# Reshaping an antibody interface with lumazine synthase

The target was 6,7-dimethyl-8-ribityllumazine synthase: MVLMVNLGFVIAEFNRDITYMMEKVAEEHAEFLGATVKYKIVVPGVFDMPLAVKKLLEKDDVDAVVTIGCVIEGETEHDEIVVHNAARKIADLALQYDKPVTLGISGPGMTRLQAQERVDYGKRAVEAAVKMVKRLKALEE

The starting antibody Fv, with its heavy chain (HC) and light chain (LC) each numbered sequentially: VH: QVQLVQSGAEVKKPGSSVKVSCKASGYTFNDYAISWVRQAPGQGLEWIGGINVKRGVTNYNAKFQGRVTITVDKSTTTAYMELSSLRSEDTAVYFCARLIYSIPIDGMDVWGQGTTVTVSS VL: DIQMTQSPSSLSASVGDRVTITCKASQSIYSELAWYQQKPGKAPKFLIYAASSLQSGVPDRFSGSGSGTDFTLTISSLQPEDFATYFCQQDDSYPLTFGQGTKLEIK

Predicted complex (target, then binder):
Amino acid sequence: MVLMVNLGFVIAEFNRDITYMMEKVAEEHAEFLGATVKYKIVVPGVFDMPLAVKKLLEKDDVDAVVTIGCVIEGETEHDEIVVHNAARKIADLALQYDKPVTLGISGPGMTRLQAQERVDYGKRAVEAAVKMVKRLKALEE
Amino acid sequence: QVQLVQSGAEVKKPGSSVKVSCKASGYTFNDYAISWVRQAPGQGLEWIGGINVKRGVTNYNAKFQGRVTITVDKSTTTAYMELSSLRSEDTAVYFCARLIYSIPIDGMDVWGQGTTVTVSS
Amino acid sequence: DIQMTQSPSSLSASVGDRVTITCKASQSIYSELAWYQQKPGKAPKFLIYAASSLQSGVPDRFSGSGSGTDFTLTISSLQPEDFATYFCQQDDSYPLTFGQGTKLEIK
Repeated sequence: MVLMVNLGFVIAEFNRDITYMMEKVAEEHAEFLGATVKYKIVVPGVFDMPLAVKKLLEKDDVDAVVTIGCVIEGETEHDEIVVHNAARKIADLALQYDKPVTLGISGPGMTRLQAQERVDYGKRAVEAAVKMVKRLKALEE
Repeated sequence: QVQLVQSGAEVKKPGSSVKVSCKASGYTFNDYAISWVRQAPGQGLEWIGGINVKRGVTNYNAKFQGRVTITVDKSTTTAYMELSSLRSEDTAVYFCARLIYSIPIDGMDVWGQGTTVTVSS
Repeated sequence: DIQMTQSPSSLSASVGDRVTITCKASQSIYSELAWYQQKPGKAPKFLIYAASSLQSGVPDRFSGSGSGTDFTLTISSLQPEDFATYFCQQDDSYPLTFGQGTKLEIK
């Protein structure tokens, strides 16, 4: 039997030129792994991700959520605090809903050139999400 | 029975390209990925890349990115790997293999017989 | 990329011996490890998946163990047809990578 993994994507609109590329690379890798991207939600920025993550985790046909975002140094005051607070809340949501949520967020503290060179962070987050679903399924058996 | 049959040996000059075919039979070709692996003489195994047959999406080892193209022809259930700008260090046996993604089995469960590619002046 | 290191690189043994081959990953790969057997001039043969599960048709004298970074392939009573080169392979992350191989020779 072939395991089908259904993913939800939460994508930040902030720095969309970079997050669009991250999204496309991530989606391509999901397709390679035989996973399906069932839902996509675009949110204004990384700070706005937790509510969207929650909504996707509530869906019975979502096995994991992948976040895709880009935070370039100097674009917001307290970049590191904003990213850490979002990541912490997202980790809490993964535990609350008992489903993996992976972070494909470049930054904080990156230049624009560095972020452009790291569009594969989304791909890696997809790879981790699929593996987590498989590993958690293996524990239930 | 599940089988992968590859094209015959090739002798190539440096700078040229080689295209190896891999004919699949005995299973639903669309349901699996095809992986390509090479083995230089007396050496270990090196993953080149793979293709999800159903989706048509490739994944390449960065070492080969820009020189390798993996394709499929679903009507003939045949996968192809083309390697360009050949060098003498590309001399190897090239294998195709069926790649399984399912639980509990993960791995390359069926392999082609191998295609020897020799690159010499 | 995840590096896979096998030891020993070669091993001499007699029919009936118990042999072990080890494989070490450069980072945790959980149980995402496969073992392959390759005879000269032949394609690799899939032996073990998920570190410890035998592929259909593989004799039960073969066993695999380990998780995280350290893995072992054991042949409990070596047979003449077991003389071959053995490879481990991680399937935790792409690119897929192999150990350098362990050649098992008749003593």

All structures were computed, and whether a substitution strengthened, weakened or preserved binding was predicted rather than measured.

## The heavy chain loops around target F32

The first variant combined HC V53P + Y101R + S102D with LC D91L. HC Y101 had rested against target F32 and L33, with hydrogen bonds to the F32 backbone and, through its own backbone, to K134. HC S102 had grazed target M1, LC D91 had grazed target K131, and HC V53 had no consistent partner.

Predicted binding was much weaker, and the antibody could not be placed reliably. Losing the aromatic ring or constraining a loop with proline may have contributed, but the four effects could not be separated.

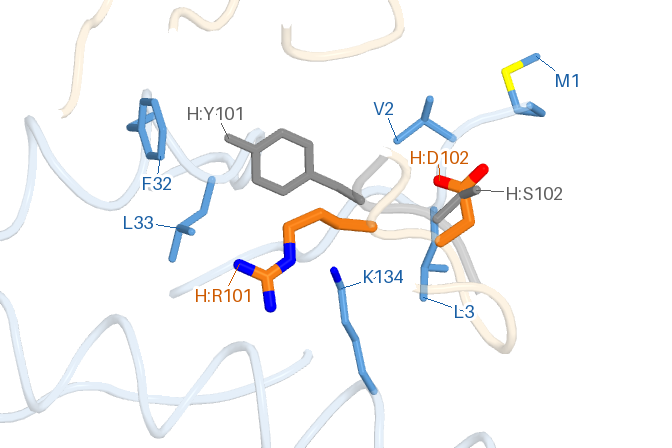
HC Y101R + S102D, with old side chains in gray, new ones in orange, and target residues including M1, F32, L33 and K134 in blue. The close-ups each come from a single predicted structure, whose polar contacts are dashed; a bond that most other predictions lack is treated as absent in the text.

HC N52R replaced an asparagine that lay against target F32 and hydrogen-bonded to its backbone. The modelled interaction got weaker. No dependable binding geometry emerged, but arginine was plausibly too long to reproduce the close contact of a compact amide.

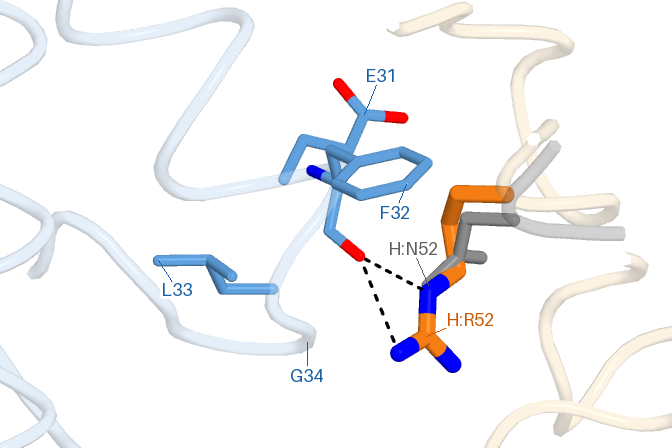
HC N52R beside target E31, F32, L33 and G34.

HC N52W exchanged the same asparagine, and its hold on target F32, for a large aromatic residue. This was predicted to destabilize the complex severely, so the starting design remained the parent sequence. The placement was again uncertain. Two bulky replacements with different chemistry had now failed, suggesting a site with little spare room.

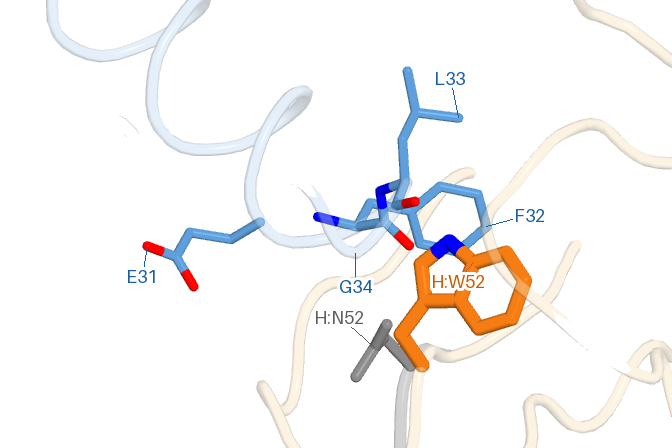
HC N52W overlaid on the parent's pose, near target E31, F32, L33 and G34.

HC Y101F removed only the hydroxyl from the tyrosine that touched target F32 and L33 and hydrogen-bonded to the F32 backbone. Predicted binding was stronger, and this variant became the parent sequence.

The side-chain hydrogen bond disappeared, while the ring contacts and the backbone bond to target K134 survived. Elsewhere, LC E32 settled against target R135. A hydroxyl must shed water to enter an interface, and in these nonpolar surroundings its hydrogen bond may not have repaid that cost.

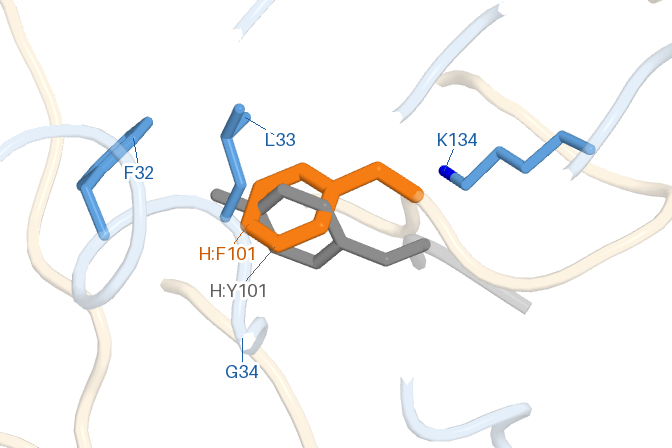
HC Y101F with target F32, L33, G34 and K134.

HC R55I altered an arginine that lay along target E31 and G34 and hydrogen-bonded to the backbones of G34 and A35. The substitution was predicted to destabilize the complex and was dropped. Isoleucine kept only the E31 contact, and HC V57 lost touch with target E28. Arginine's reach and hydrogen-bond donors probably suited this stretch of backbone better than a short hydrocarbon did.

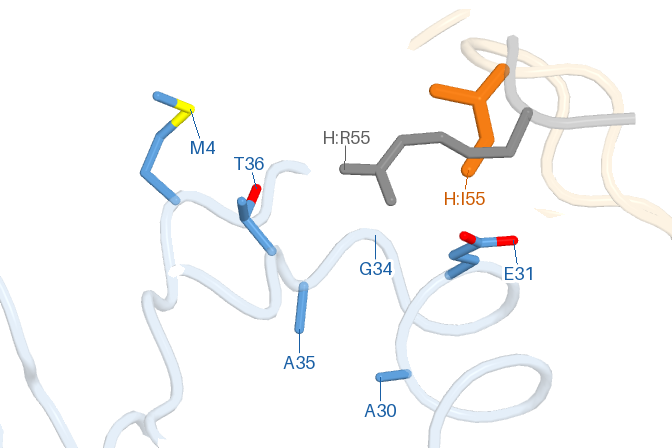
HC R55I near target E31, G34, A35 and T36.

## The light chain and the charged target helix

The next variant joined HC V57R + I103D to LC E32N + Y94T. HC V57 had contacted target E28, E31 and F32, and HC I103 had leaned on target L3, K134 and K137. LC E32 had formed a salt bridge with target R135, while LC Y94 had covered target H29, F32 and L33.

The modelled interaction got far weaker, leaving no trustworthy arrangement to inspect. Giving up three packing side chains and a charge pair together was probably too much, though no single substitution could be blamed.

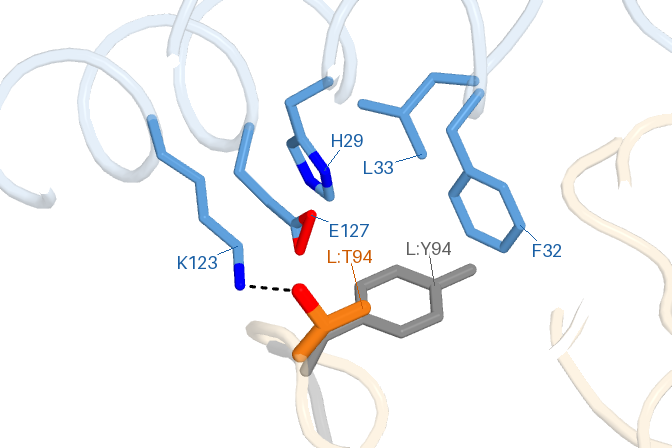
LC Y94T among target H29, F32, L33, K123 and E127.

LC E32D shortened the acidic side chain that touched and paired with target R135. The change was predicted to stabilize the complex, and it joined HC Y101F in the parent sequence.

Aspartate formed salt bridges with both target K131 and R135, although HC F101 lost its backbone bond to target K134. K131 and R135 sat about one helical turn apart, and the shorter acid apparently placed its charge where both could reach it.

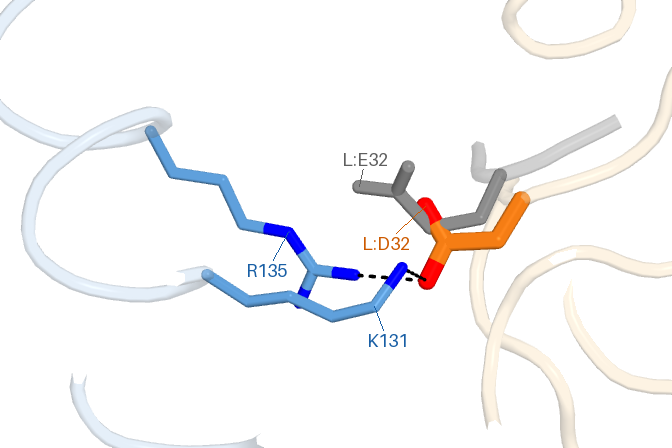
LC E32D with target K131 and R135.

LC S93V changed a serine that only brushed target R124 and E127. Predicted binding was weaker, so serine stayed. Valine made a glancing contact with E127, and HC F101 regained its backbone bond to target K134. These contacts did not explain the loss.

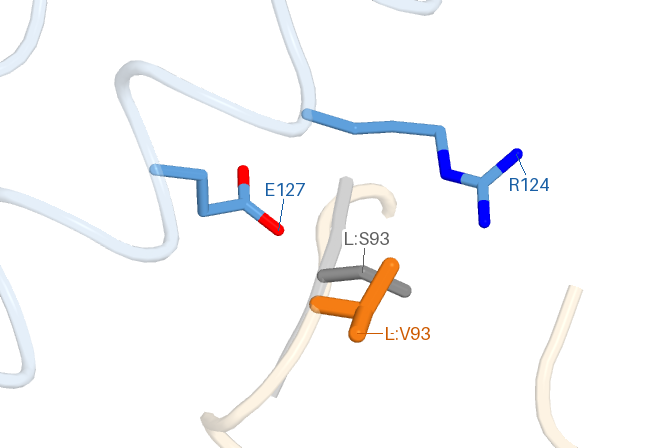
LC S93V next to target R124 and E127.

HC V57I + D106S was tested together with LC Y30K + D32R. In the parent sequence, HC V57 sat against target E28, E31 and F32, and HC D106 paired with target K134. LC Y30 rested on target R135, and LC D32 bridged target K131 and R135.

This combination was predicted to destabilize the complex greatly, and its bound position remained unresolved. Charge repulsion was a likely contributor, since two acids had been removed and two positive charges added opposite a basic patch.

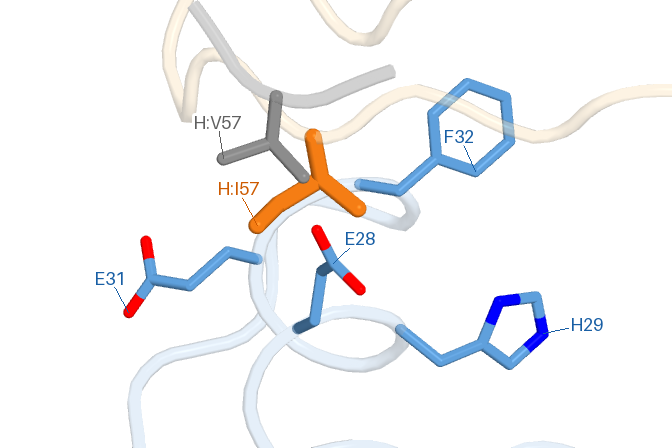
HC V57I superimposed on the parent's pose, with target E28, H29, E31 and F32.

## Heavy and light chain neighbors of target F32

HC L99E put an acid in place of a leucine that made only marginal contact with target F32. The modelled interaction got weaker, and the parent sequence was retained. Glutamate found no lasting partner on the target, so in this background it may have paid for partial burial without compensation.

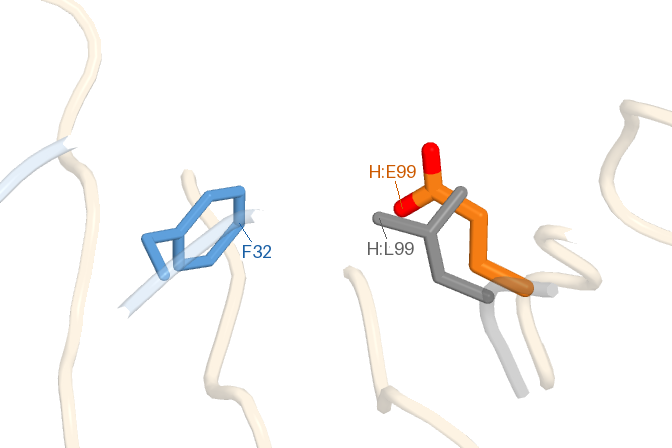
HC L99E near target F32.

LC Y94D replaced the ring lying across target H29, F32 and L33. Predicted binding became much weaker. Aspartate left that patch for a salt bridge with target K123, close to the like charge of target E127. New hydrogen bonds, from HC N59 to target K123 and from the HC F101 backbone to target K134, did not rescue it. Lost aromatic packing and repulsion probably outweighed the polar gains.

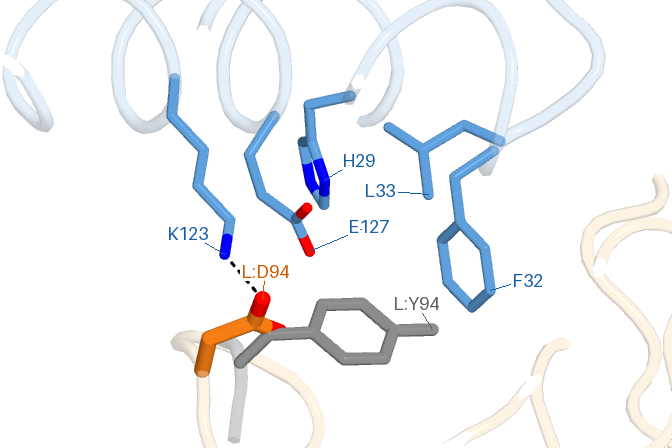
LC Y94D with target H29, F32, L33, K123 and E127.

## CDR-H3 and its surroundings

Another variant carried HC I51F + S102G + D106E and LC D91Y. HC I51 had skimmed target F32, HC S102 had skimmed target M1 and K134, and HC D106 had formed a salt bridge with K134. The LC D91 backbone had hydrogen-bonded to target K131.

The set was predicted to destabilize the complex and was not kept. The three HC positions preserved their contacts, but LC Y91 lost the bond to target K131, and HC V57 slipped off target E28. The added rings may have nudged the loops out of place, although neither was tested alone.

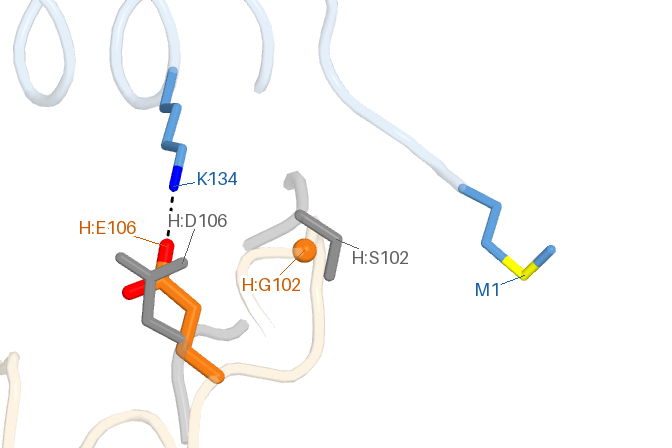
HC S102G + D106E beside target M1 and K134.

HC F101R + S102G + I105E came with LC D91A. HC F101 had pressed against target F32 and L33, HC S102 had lightly touched target M1 and K134, and HC I105 had no regular contact. LC D91 had supplied the backbone bond to target K131.

Predicted binding was essentially unchanged, and the parent sequence stood. HC R101 contacted target L33 and hydrogen-bonded to the F32 backbone, HC G102 kept its faint contacts, and neither HC E105 nor LC A91 engaged the target steadily. Arginine could evidently be accommodated at HC 101 in this setting, which cautioned against blaming it alone for the first variant's result.

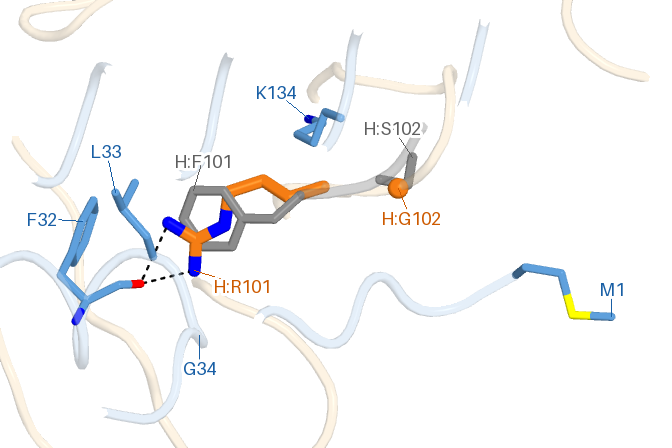
HC F101R + S102G with target M1, F32, L33 and K134.

HC A33I + L99E + D106E was paired with LC D91S. HC A33 had made no persistent contact, and HC L99 had just reached target F32. HC D106 had paired with target K134, and the LC D91 backbone had bonded to target K131. The modelled interaction got much stronger, and all four substitutions entered the parent sequence.

HC I33 nestled against target V2 and F32, while HC E106 bridged both target K131 and K134. LC S91 kept the backbone bond, and HC E99 grazed target M1. HC F101 traded target F32 for V130 and K131, and HC D31 gained a backbone-to-backbone hydrogen bond with target M1.

Added nonpolar packing and a farther-reaching acid were plausible reasons, but the credit belonged to the combination. HC L99E had weakened predicted binding alone, and HC D106E had appeared in an unfavorable set, so context seemed to matter.

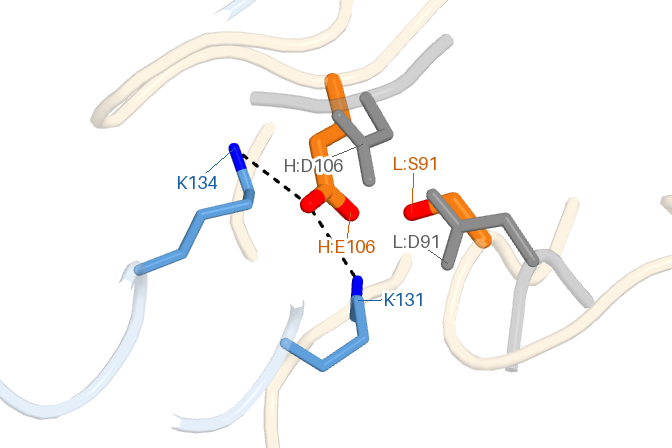
HC D106E and LC D91S with target K131 and K134.

## The assembled interface

The best design carried HC A33I + L99E + Y101F + D106E and LC E32D + D91S. Its predicted binding was far stronger than that of the starting antibody, and its interface was modelled with confidence.

Its sequence: VH: QVQLVQSGAEVKKPGSSVKVSCKASGYTFNDYIISWVRQAPGQGLEWIGGINVKRGVTNYNAKFQGRVTITVDKSTTTAYMELSSLRSEDTAVYFCAREIFSIPIEGMDVWGQGTTVTVSS VL: DIQMTQSPSSLSASVGDRVTITCKASQSIYSDLAWYQQKPGKAPKFLIYAASSLQSGVPDRFSGSGSGTDFTLTISSLQPEDFATYFCQQSDSYPLTFGQGTKLEIK

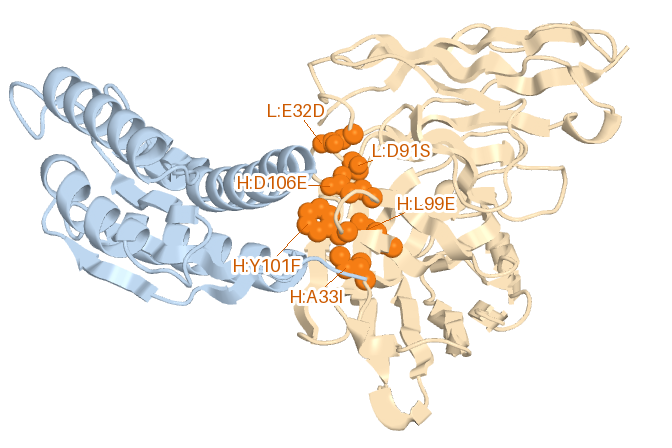
The whole final complex, with the target in pale blue, the antibody in pale orange and side chains that differ from the start as orange spheres.

The predictions favored nonpolar cover for the patch around target F32 and L33, with an aromatic ring at LC 94 and phenylalanine over tyrosine at HC 101. The best design also packed HC I33, V57 and I103 against the target, although none of these positions was varied alone. Along the nearby target backbone, the preferred hydrogen-bond donors were a compact asparagine at HC 52 and a long arginine at HC 55. Opposite target K131, K134 and R135, the models favored acids able to reach two partners: aspartate at LC 32 and, within the final combination, glutamate at HC 106.

They disfavored bulk at HC 52, isoleucine at HC 55, valine at LC 93, aspartate at LC 94, and a combination that turned positive charges toward the target's basic patch.